# Side-chain changes in a minibinder against the bovine viral diarrhea virus helicase

The target was the helicase ATP-binding domain of the bovine viral diarrhea virus genome polyprotein: ITSMNRGDFKQITLATGAGKTTELPKAVIEEIGRHKRVLVLIPLRAAAESVYQYMRLKHPSISFNLRIGDMKEGDMATGITYASYGYFCQMPQPKLRAAMVEYSYIFLDEYHCATPEQLAIIGKIHRFSESIRVVAMTATPAGSVTTTGQKHPIEEFIA

The starting design was a 64-residue minibinder: GEEDDEEIDLEDAKYIADIIRQNAKSPEEVRRFRSAIDQGEEYGFSPEVIRRLRAVIDELEREQ

In silico complex, binder last:
């Protein structure tokens, strides 16, 4: 994941509880530099706030930001931003592009959940996909032969 | 640009359709995608895009 270029879109499947909204964005920002900006979109506002509070307390050396509805925490200058899909999908296209290209990585949580906000974001960001790195995350198996309950890394599935 | 079309057009629909096909693996997931598409007008989906995406959903339901 940390070797992705702008324009790359990667879909990953992680086991429930494997840290897809916590440990994965943390590992990425520690690799690319804590001064960089990482965005994590989470469908439910309460879930986004909960992850934000948990991570802020657990990792005081990393900057965390929150954007859900009218609630704004942190200055967004560096670090990891947790936000709802709704926060961004209301932006006009030029403003959305300007905001999203400032992030080194954009994580899309619960990619399979299919809310209208998620589909709108997907449809809007594709137009500037070559300017961003997107990691789409889901807890379901990655579309291989599937339902075996194996917990192999996604790279083994690809290989 | 500043004057870019803000509606989700047919090229956007093609990309969304690919995402739906990759991710709608169960009847429950297919139903969720259909519900989202039916609400699409509020989020800039044209009626033609909605019809095209519904056709994708119909195909997936027949494959279940």
């Amino acid at each position: 994941i940390t070797s992705m270029n702008r324009g790359d879109f990667k879909q990953i499947t992680l086991a429930t509880g494997a840290g897809k909204t916590t440990e994965l964005p943390k590992a990425v920002i520690e690799e690319i530099g804590r001064h960089k900006r990482v965005l994590v979109l989470i469908p439910l506002r309460a879930a986004a706030e909960s992850v934000y509070q948990y991570m802020r307390l657990k990792h005081p050396s990393i900057s965390f930001n929150l954007r859900i509805g009218d609630m704004k925490e942190g200055d967004m200058a560096t670090g990891i931003t947790y936000a709802s899909y709704g926060y961004f999908c209301q932006m006009p296209q030029p403003k959305l592009r300007a905001a999203m290209v400032e992030y080194s990585y954009i994580f899309l949580d619960e990619y399979h959940c299919a809310t209208p906000e998620q589909l709108a974001i997907i449809g809007k960001i594709h137009r500037f996909s070559e300017s961003i790195r997107v990691v789409a995350m889901t807890a379901t198996p990655a579309g291989s032969v599937t339902t075996t309950g194996q917990k192999h890394p996604i790279e083994e599935f690809i290989a | 640009g500043e004057e870019d079309d803000e509606e989700i057009d047919l090229e956007d629909a093609k990309y969304i359709a690919d995402i739906i096909r990759q991710n709608a693996k169960s009847p429950e997931e297919v139903r969720r995608f259909r519900s989202a598409i039916d609400q699409g007008e509020e989020y800039g989906f044209s009626p033609e895009v909605i019809r095209r995406l519904r056709a994708v959903i119909d195909e997936l339901e027949r494959e279940q």

The site centred on target residues Tyr111 to Arg127. The binder's first helix lay against target Tyr111, Ile122, Gly123 and His126, its second helix covered Ala114 to Glu117 and Leu119, and its acidic N-terminal loop reached Arg127. All structures and outcomes were computed, and none was measured in a laboratory. Each design was made from, and compared with, the best one so far, called the working design.

## 1. D9T/E29R/R32W

Binder Asp9 formed a salt bridge with target Arg127, Glu29 had no stable contact, and Arg32 grazed target His112 to Ala114. The design ranked about the same and was not adopted. Thr9 only brushed Arg127, while Arg29 rested on His112. Hydrogen bonding was gained at target Lys124 and lost at Glu117, so gains and losses may have cancelled.

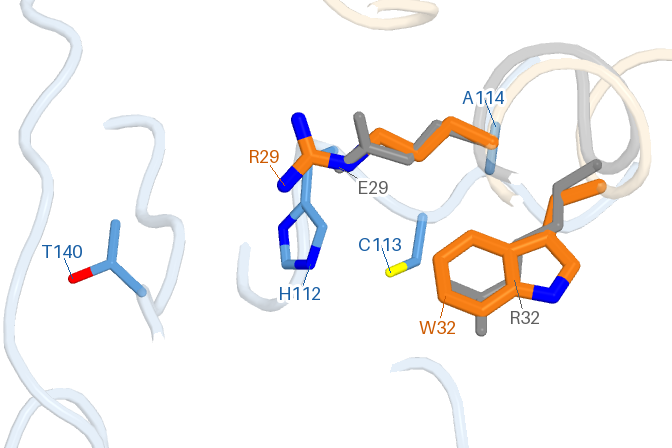
R32W and E29R beside target His112, Cys113 and Ala114, with old side chains in gray, new ones in orange and target residues in blue. Only one of the repeated predictions is pictured each time, with dashes for its possible hydrogen bonds; the text follows the consensus of the predictions, so the two can differ.

## 2. D4Q/E11S/E29L/A36V

Binder Ala36 sat against target Thr115 and Pro116, Glu11 skimmed target His126, and Asp4 and Glu29 had no regular partner. This combination ranked worse and was dropped. No reliable pose emerged. Valine may have crowded a spot suited to alanine, but its effect could not be separated from the others.

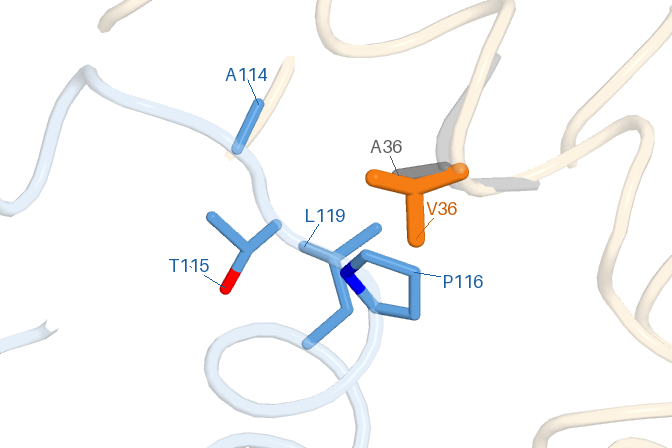
A36V laid onto the earlier design's pose, near target Ala114, Thr115, Pro116 and Leu119.

## 3. D9Q/E11L/E29G

Three acidic binder residues were replaced: Asp9, paired with target Arg127; Glu11, at the edge of target His126; and the unengaged Glu29. The result was a poorer predicted binder, and its position on the target was uncertain. Either the loss of the salt bridge or a flexible glycine in the second helix could have contributed.

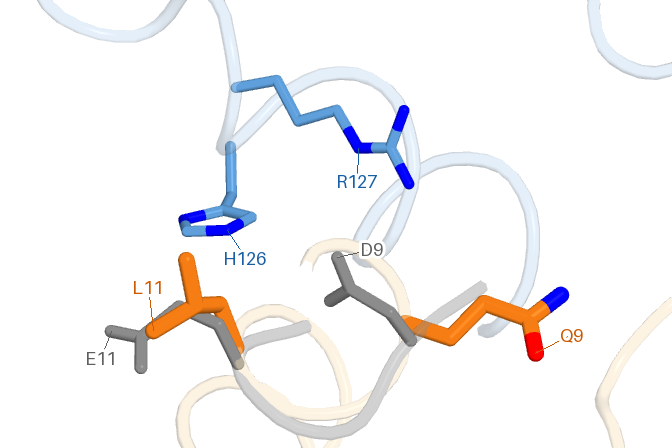
D9Q and E11L superimposed on the earlier pose, with target His126 and Arg127.

## 4. E6R/I16F/I19V/Q39L

Binder Ile16 lay on target Gly123, Ile19 on Tyr111 and Ile122, and Gln39 on Pro116, while Glu6 just reached target Pro92 and Gln93. Together the changes were predicted to be damaging, so the starting sequence remained the working design. Phenylalanine may have been too bulky at position 16, though without a dependable pose no single change could be blamed.

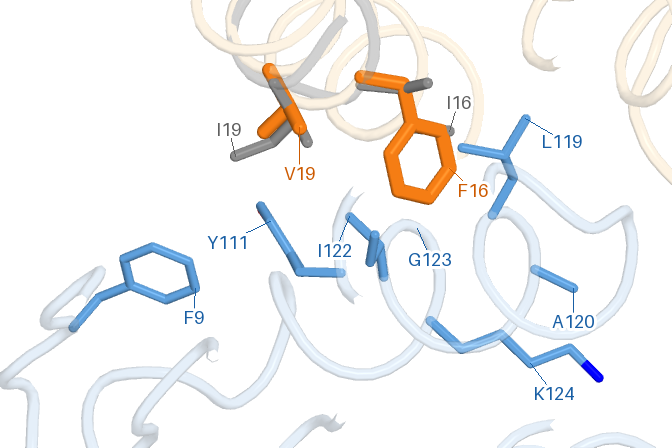
I16F and I19V laid onto the earlier pose, near target Tyr111, Leu119, Ile122 and Gly123.

## 5. E6F

Binder Glu6, in marginal contact with target Pro92 and Gln93, was changed alone. The design ranked far better and became the working design.

Phe6 nestled among target Cys89, Gln90, Met91, Ala120, Ile121 and Lys124. The pose shifted: the binder's Glu7 backbone hydrogen-bonded to Lys124, Ile8 met Ala120 and Glu11 met Arg127, while binder Asp12 left His126 and Tyr15 left Ile122. The ring probably anchored the loop in a largely nonpolar pocket, where burying a charged side chain would have been costly.

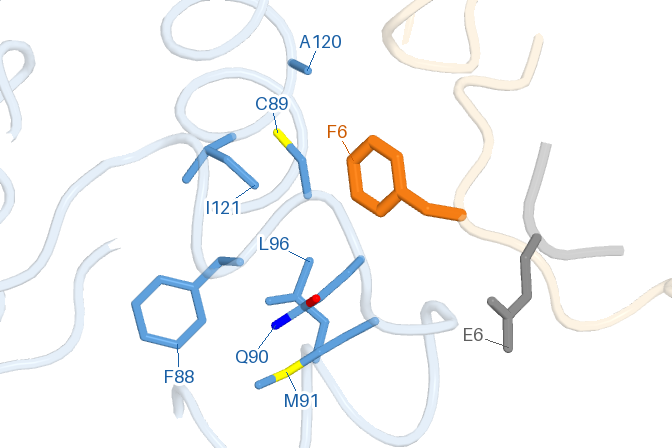
E6F among target Phe88, Cys89, Gln90, Met91, Leu96, Ala120 and Ile121.

## 6. D5R/E7V/R32Q

Binder Glu7 made a backbone hydrogen bond to target Lys124, whereas Asp5 and Arg32 only brushed target Pro92 and Ala114, respectively. The changes were predicted to be advantageous, and all three were carried forward. The contacts stayed the same and did not explain the gain. That the hydrogen bond survived with Val7 was understandable, since a backbone interaction needs no particular side chain.

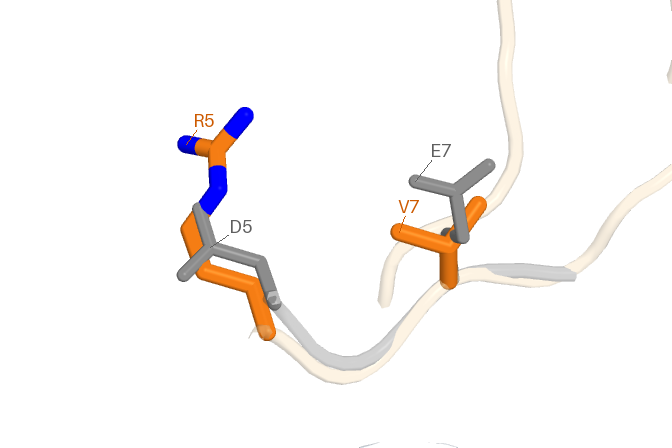
E7V and D5R, with no target residue near enough to be drawn.

## 7. Y15G/I19P/N23H

In the binder's first helix, Tyr15 covered target Gly123, His126 and Arg127, and Ile19 met Ile122 and His126. Binder Asn23 lay against target Tyr111 and His112, hydrogen-bonding to the latter. Replacing all three was predicted to be tolerated, and the working design stood.

Gly15 kept little contact, but Pro19 and His23 both rested on Tyr111, and binder Asp18 gained a hydrogen bond to it. Binder Ile16 also reached Gly123. These contacts may have offset the lost ring and two residues that usually destabilise helices.

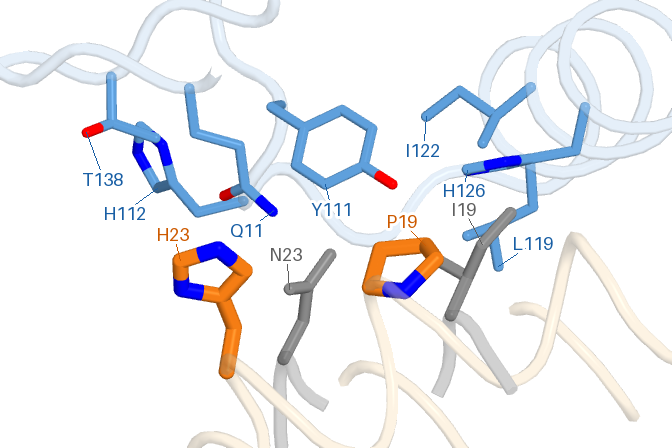
I19P and N23H near target Tyr111, His112, Ile122 and His126.

## 8. D12Q

Binder Asp12 formed salt bridges with both Lys124 and Arg127 of the target. With glutamine there, the design ranked far worse and could not be placed reliably. A neutral amide can hydrogen-bond but cannot form an ion pair, so this isolated change suggested that the two basic residues needed a negative partner.

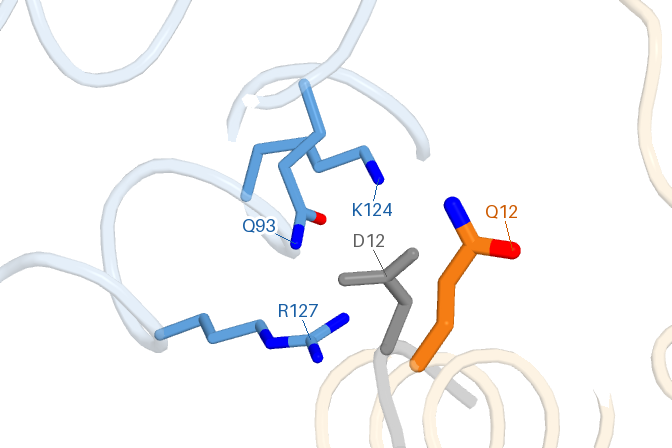
D12Q overlaid on the earlier pose, with target Gln93, Lys124 and Arg127.

## 9. D4E/D12R/D18L

Binder Asp12, the partner of target Lys124 and Arg127, was changed along with Asp4 and Asp18, which grazed target Pro92 and Ile154, respectively. A far poorer predicted binder resulted, again without a trustworthy pose. Repulsion between Arg12 and the basic pair was a likely cause, consistent with D12Q, although the other changes may have contributed.

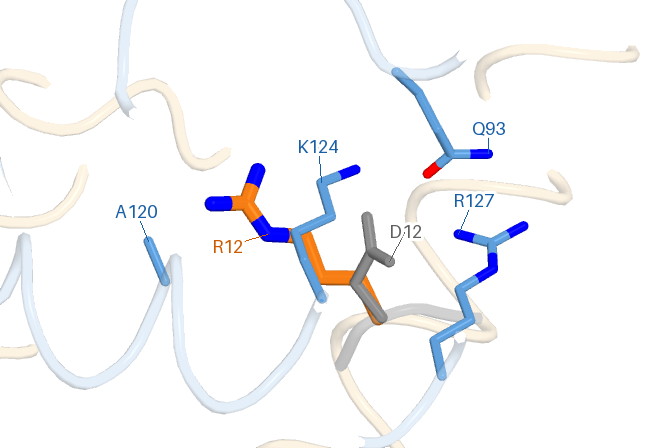
D12R laid onto the earlier pose, near target Gln93, Ala120, Lys124 and Arg127.

## 10. I16S

Binder Ile16 made a hydrophobic contact with target Leu119. Serine was predicted to be highly damaging and was not kept. Ser16 hydrogen-bonded to the Leu119 backbone, and binder Ile19 and Phe45 gained contact with that leucine, but Tyr15 lost target Gly123 and Ile19 lost His126. A small polar group apparently could not replace the nonpolar bulk of isoleucine, even with a new hydrogen bond.

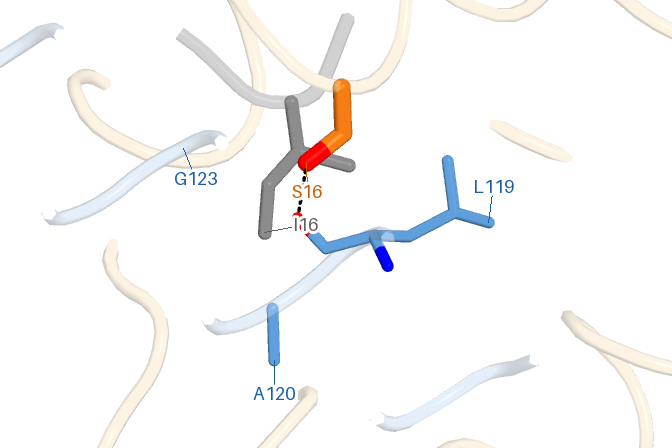
I16S beside target Leu119, Ala120 and Gly123.

## 11. D9S

Binder Asp9, salt-bridged to target Arg127, was now changed on its own. The design ranked worse, and aspartate was retained. Ser9 kept a hydrogen bond to Arg127 and binder Glu11 took up a salt bridge with it, but contacts with target Met91 and His126 were lost elsewhere. Charge at position 9 probably helped, though the level result of design 1, which included D9T, suggested that its value depended on context.

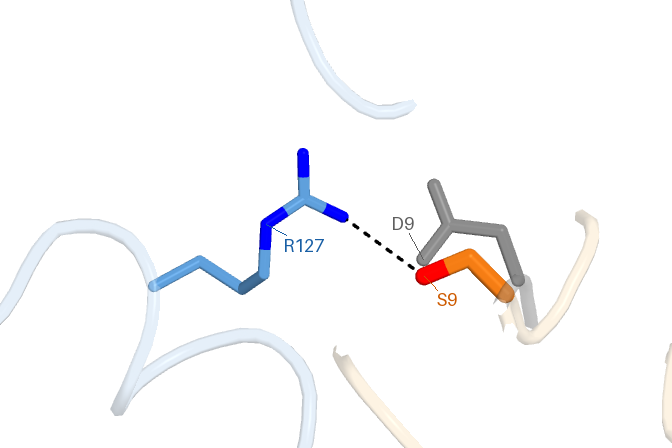
D9S next to target Arg127.

## 12. I19Q

Binder Ile19 leaned on target Ile122 and His126. Glutamine left the ranking essentially unchanged and was not adopted. Gln19 lay along target Tyr111, Leu119 and Ile122 and hydrogen-bonded to Tyr111, including its backbone. This position seemed able to accommodate a polar side chain, perhaps because polar partners were within reach.

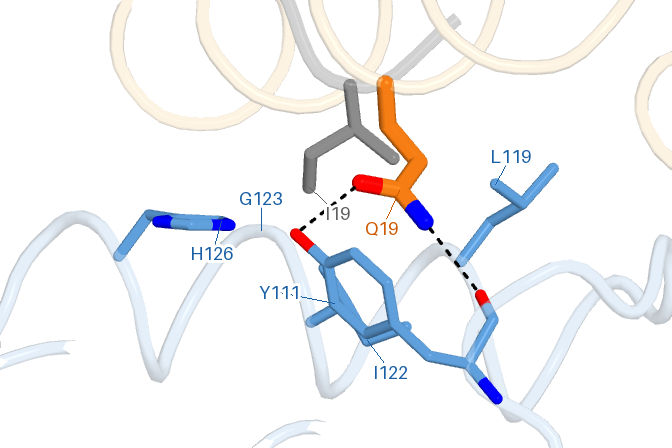
I19Q with target Tyr111, Leu119, Ile122 and His126.

## 13. Q22P

Gln22, in the binder's first helix, had no persistent contact with the target. Proline was predicted to be tolerated, leaving the working design as it was. Pro22 made no lasting contact either, which may explain why so restrictive a residue mattered little.

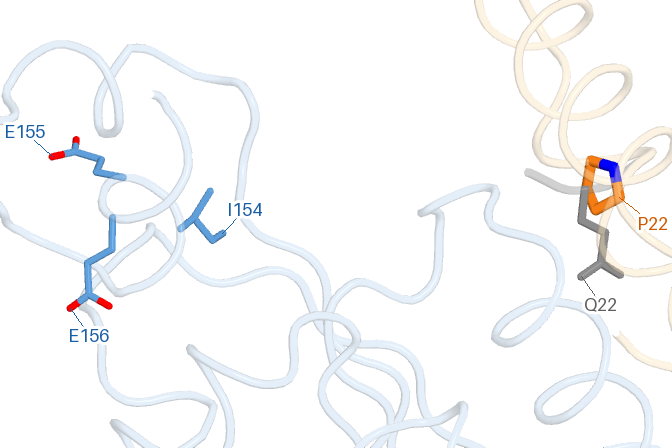
Q22P near target Ile154, Glu155 and Glu156.

## 14. I8V/Y15G/I19P/F33Y

Binder Ile8 touched target Ala120 and Lys124, and Phe33 touched Ala114 and Leu119. Binder Tyr15 and Ile19 together covered target Ile122, Gly123, His126 and Arg127. The design ranked about level with the working design and was set aside.

Tyr33 preserved the ring's contacts and added a hydrogen bond to the backbone of target His112. Val8 retained only Ala120, Gly15 made little contact and Pro19 rested on target Tyr111. As in design 7, the large side chains at positions 15 and 19 appeared dispensable.

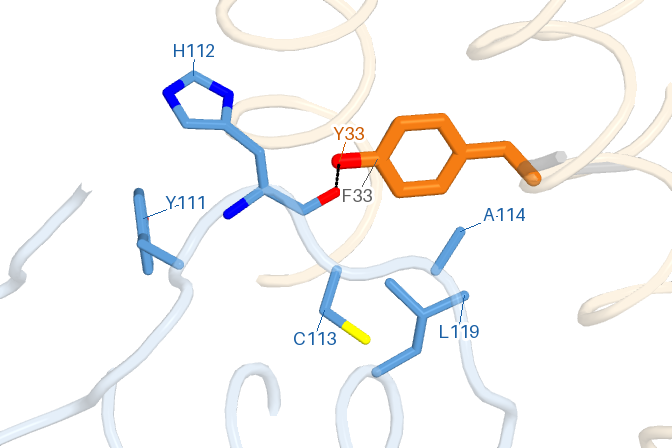
F33Y beside target His112, Ala114 and Leu119.

## 15. Y15G/D18F/I19A/N23F

Binder Tyr15 and Ile19 lay over target Ile122, Gly123, His126 and Arg127. Binder Asp18 skimmed target Ile154, and Asn23 contacted Tyr111 and hydrogen-bonded to His112. Changing all four gave a better predicted binder, which became the working design.

Phe18 settled against target His126 and Pro153, and Phe23 against Tyr111, His112 and Thr138. Gly15 and Ala19 scarcely reached the target, while binder Ile16 gained Gly123. The new rings plausibly buried more surface, perhaps helped by smaller neighbours, but no design isolated their contributions.

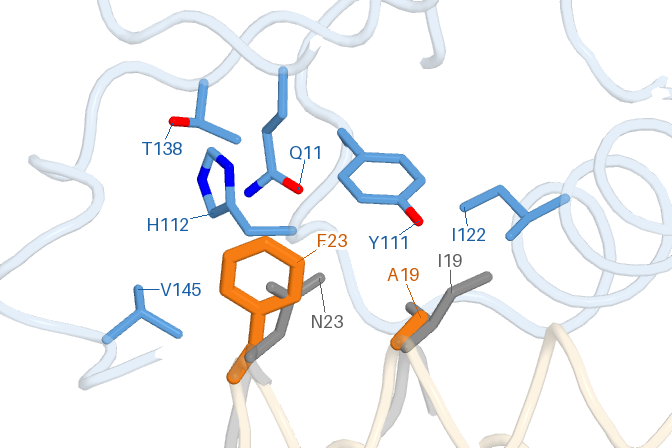
N23F and I19A, with the old binder laid onto the new pose, near target Tyr111, His112, Ile122 and Thr138.

## 16. F33I/Y43E/R52M

Binder Phe33 sat on target Ala114 and Leu119, Tyr43 sat on Pro116 and Glu117, and Arg52 just reached Ile158. This design ranked far worse and was discarded. It adopted a different pose, in which Ile33 kept only Ala114 and neither Glu43 nor Met52 held a stable contact. Removing two aromatic rings from the second helix, and placing an acid near target Glu117, probably undermined this side of the interface.

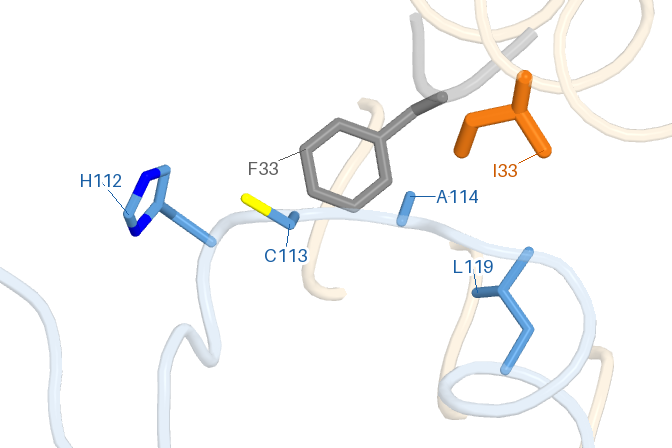
F33I with target His112, Cys113, Ala114 and Leu119.

## 17. R52F

Arg52, in the binder's third helix, made only glancing contact with target Ile158. The phenylalanine design ranked about the same and was not taken forward. Phe52 found no steady partner, and binder Ala17 lost contact with target Phe157. The position was probably too peripheral for a ring to help.

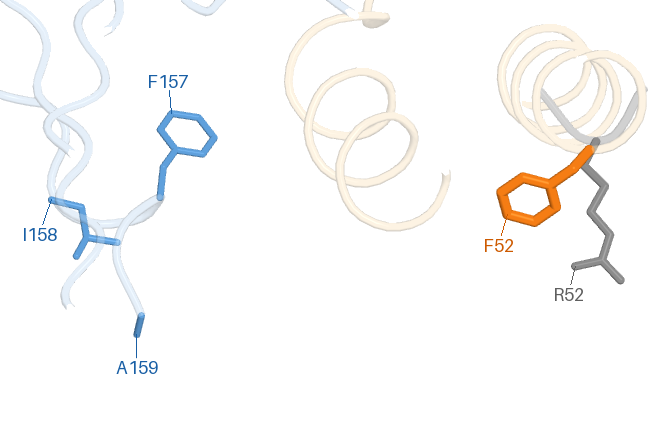
R52F near target Phe157, Ile158 and Ala159.

## The final design and the target's preferences

The best design overall was design 15: GEEDRFVIDLEDAKGIAFAIRQFAKSPEEVRQFRSAIDQGEEYGFSPEVIRRLRAVIDELEREQ

It carried D5R/E6F/E7V/Y15G/D18F/I19A/N23F/R32Q, accumulated in designs 5, 6 and 15. It ranked far better than the starting design, and its interface was predicted with confidence.

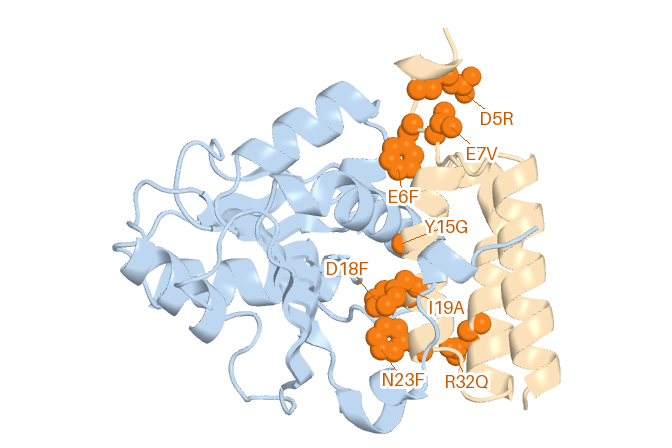
The whole final complex, with the target in pale blue, the binder in pale orange and side chains that differ from the start as orange spheres.

The predictions favoured three binder features most clearly, each supported by a single change. These were phenylalanine at position 6, in the pocket around target Cys89, Met91 and Ile121; aspartate at 12, pairing with target Lys124 and Arg127; and a medium-sized nonpolar residue, isoleucine, at 16, against target Leu119 and Gly123. An acid at position 9, facing Arg127, gave a lesser predicted benefit.

Combined changes lent less direct support to aromatic binder residues at positions 18 and 23, against target His126 and Tyr111 respectively, and at 33 and 43, over target Ala114, Leu119, Pro116 and Glu117. Binder positions 15, 19, 22 and 52 accepted very different side chains, and position 7 made its contact through the backbone.

The predictions disfavoured neutralising or reversing the charge at binder position 12, placing a small polar residue at 16, and stripping the second helix of its rings at 33 and 43. Extra bulk at 16 or 36 also warranted caution, although it was only tried alongside other changes.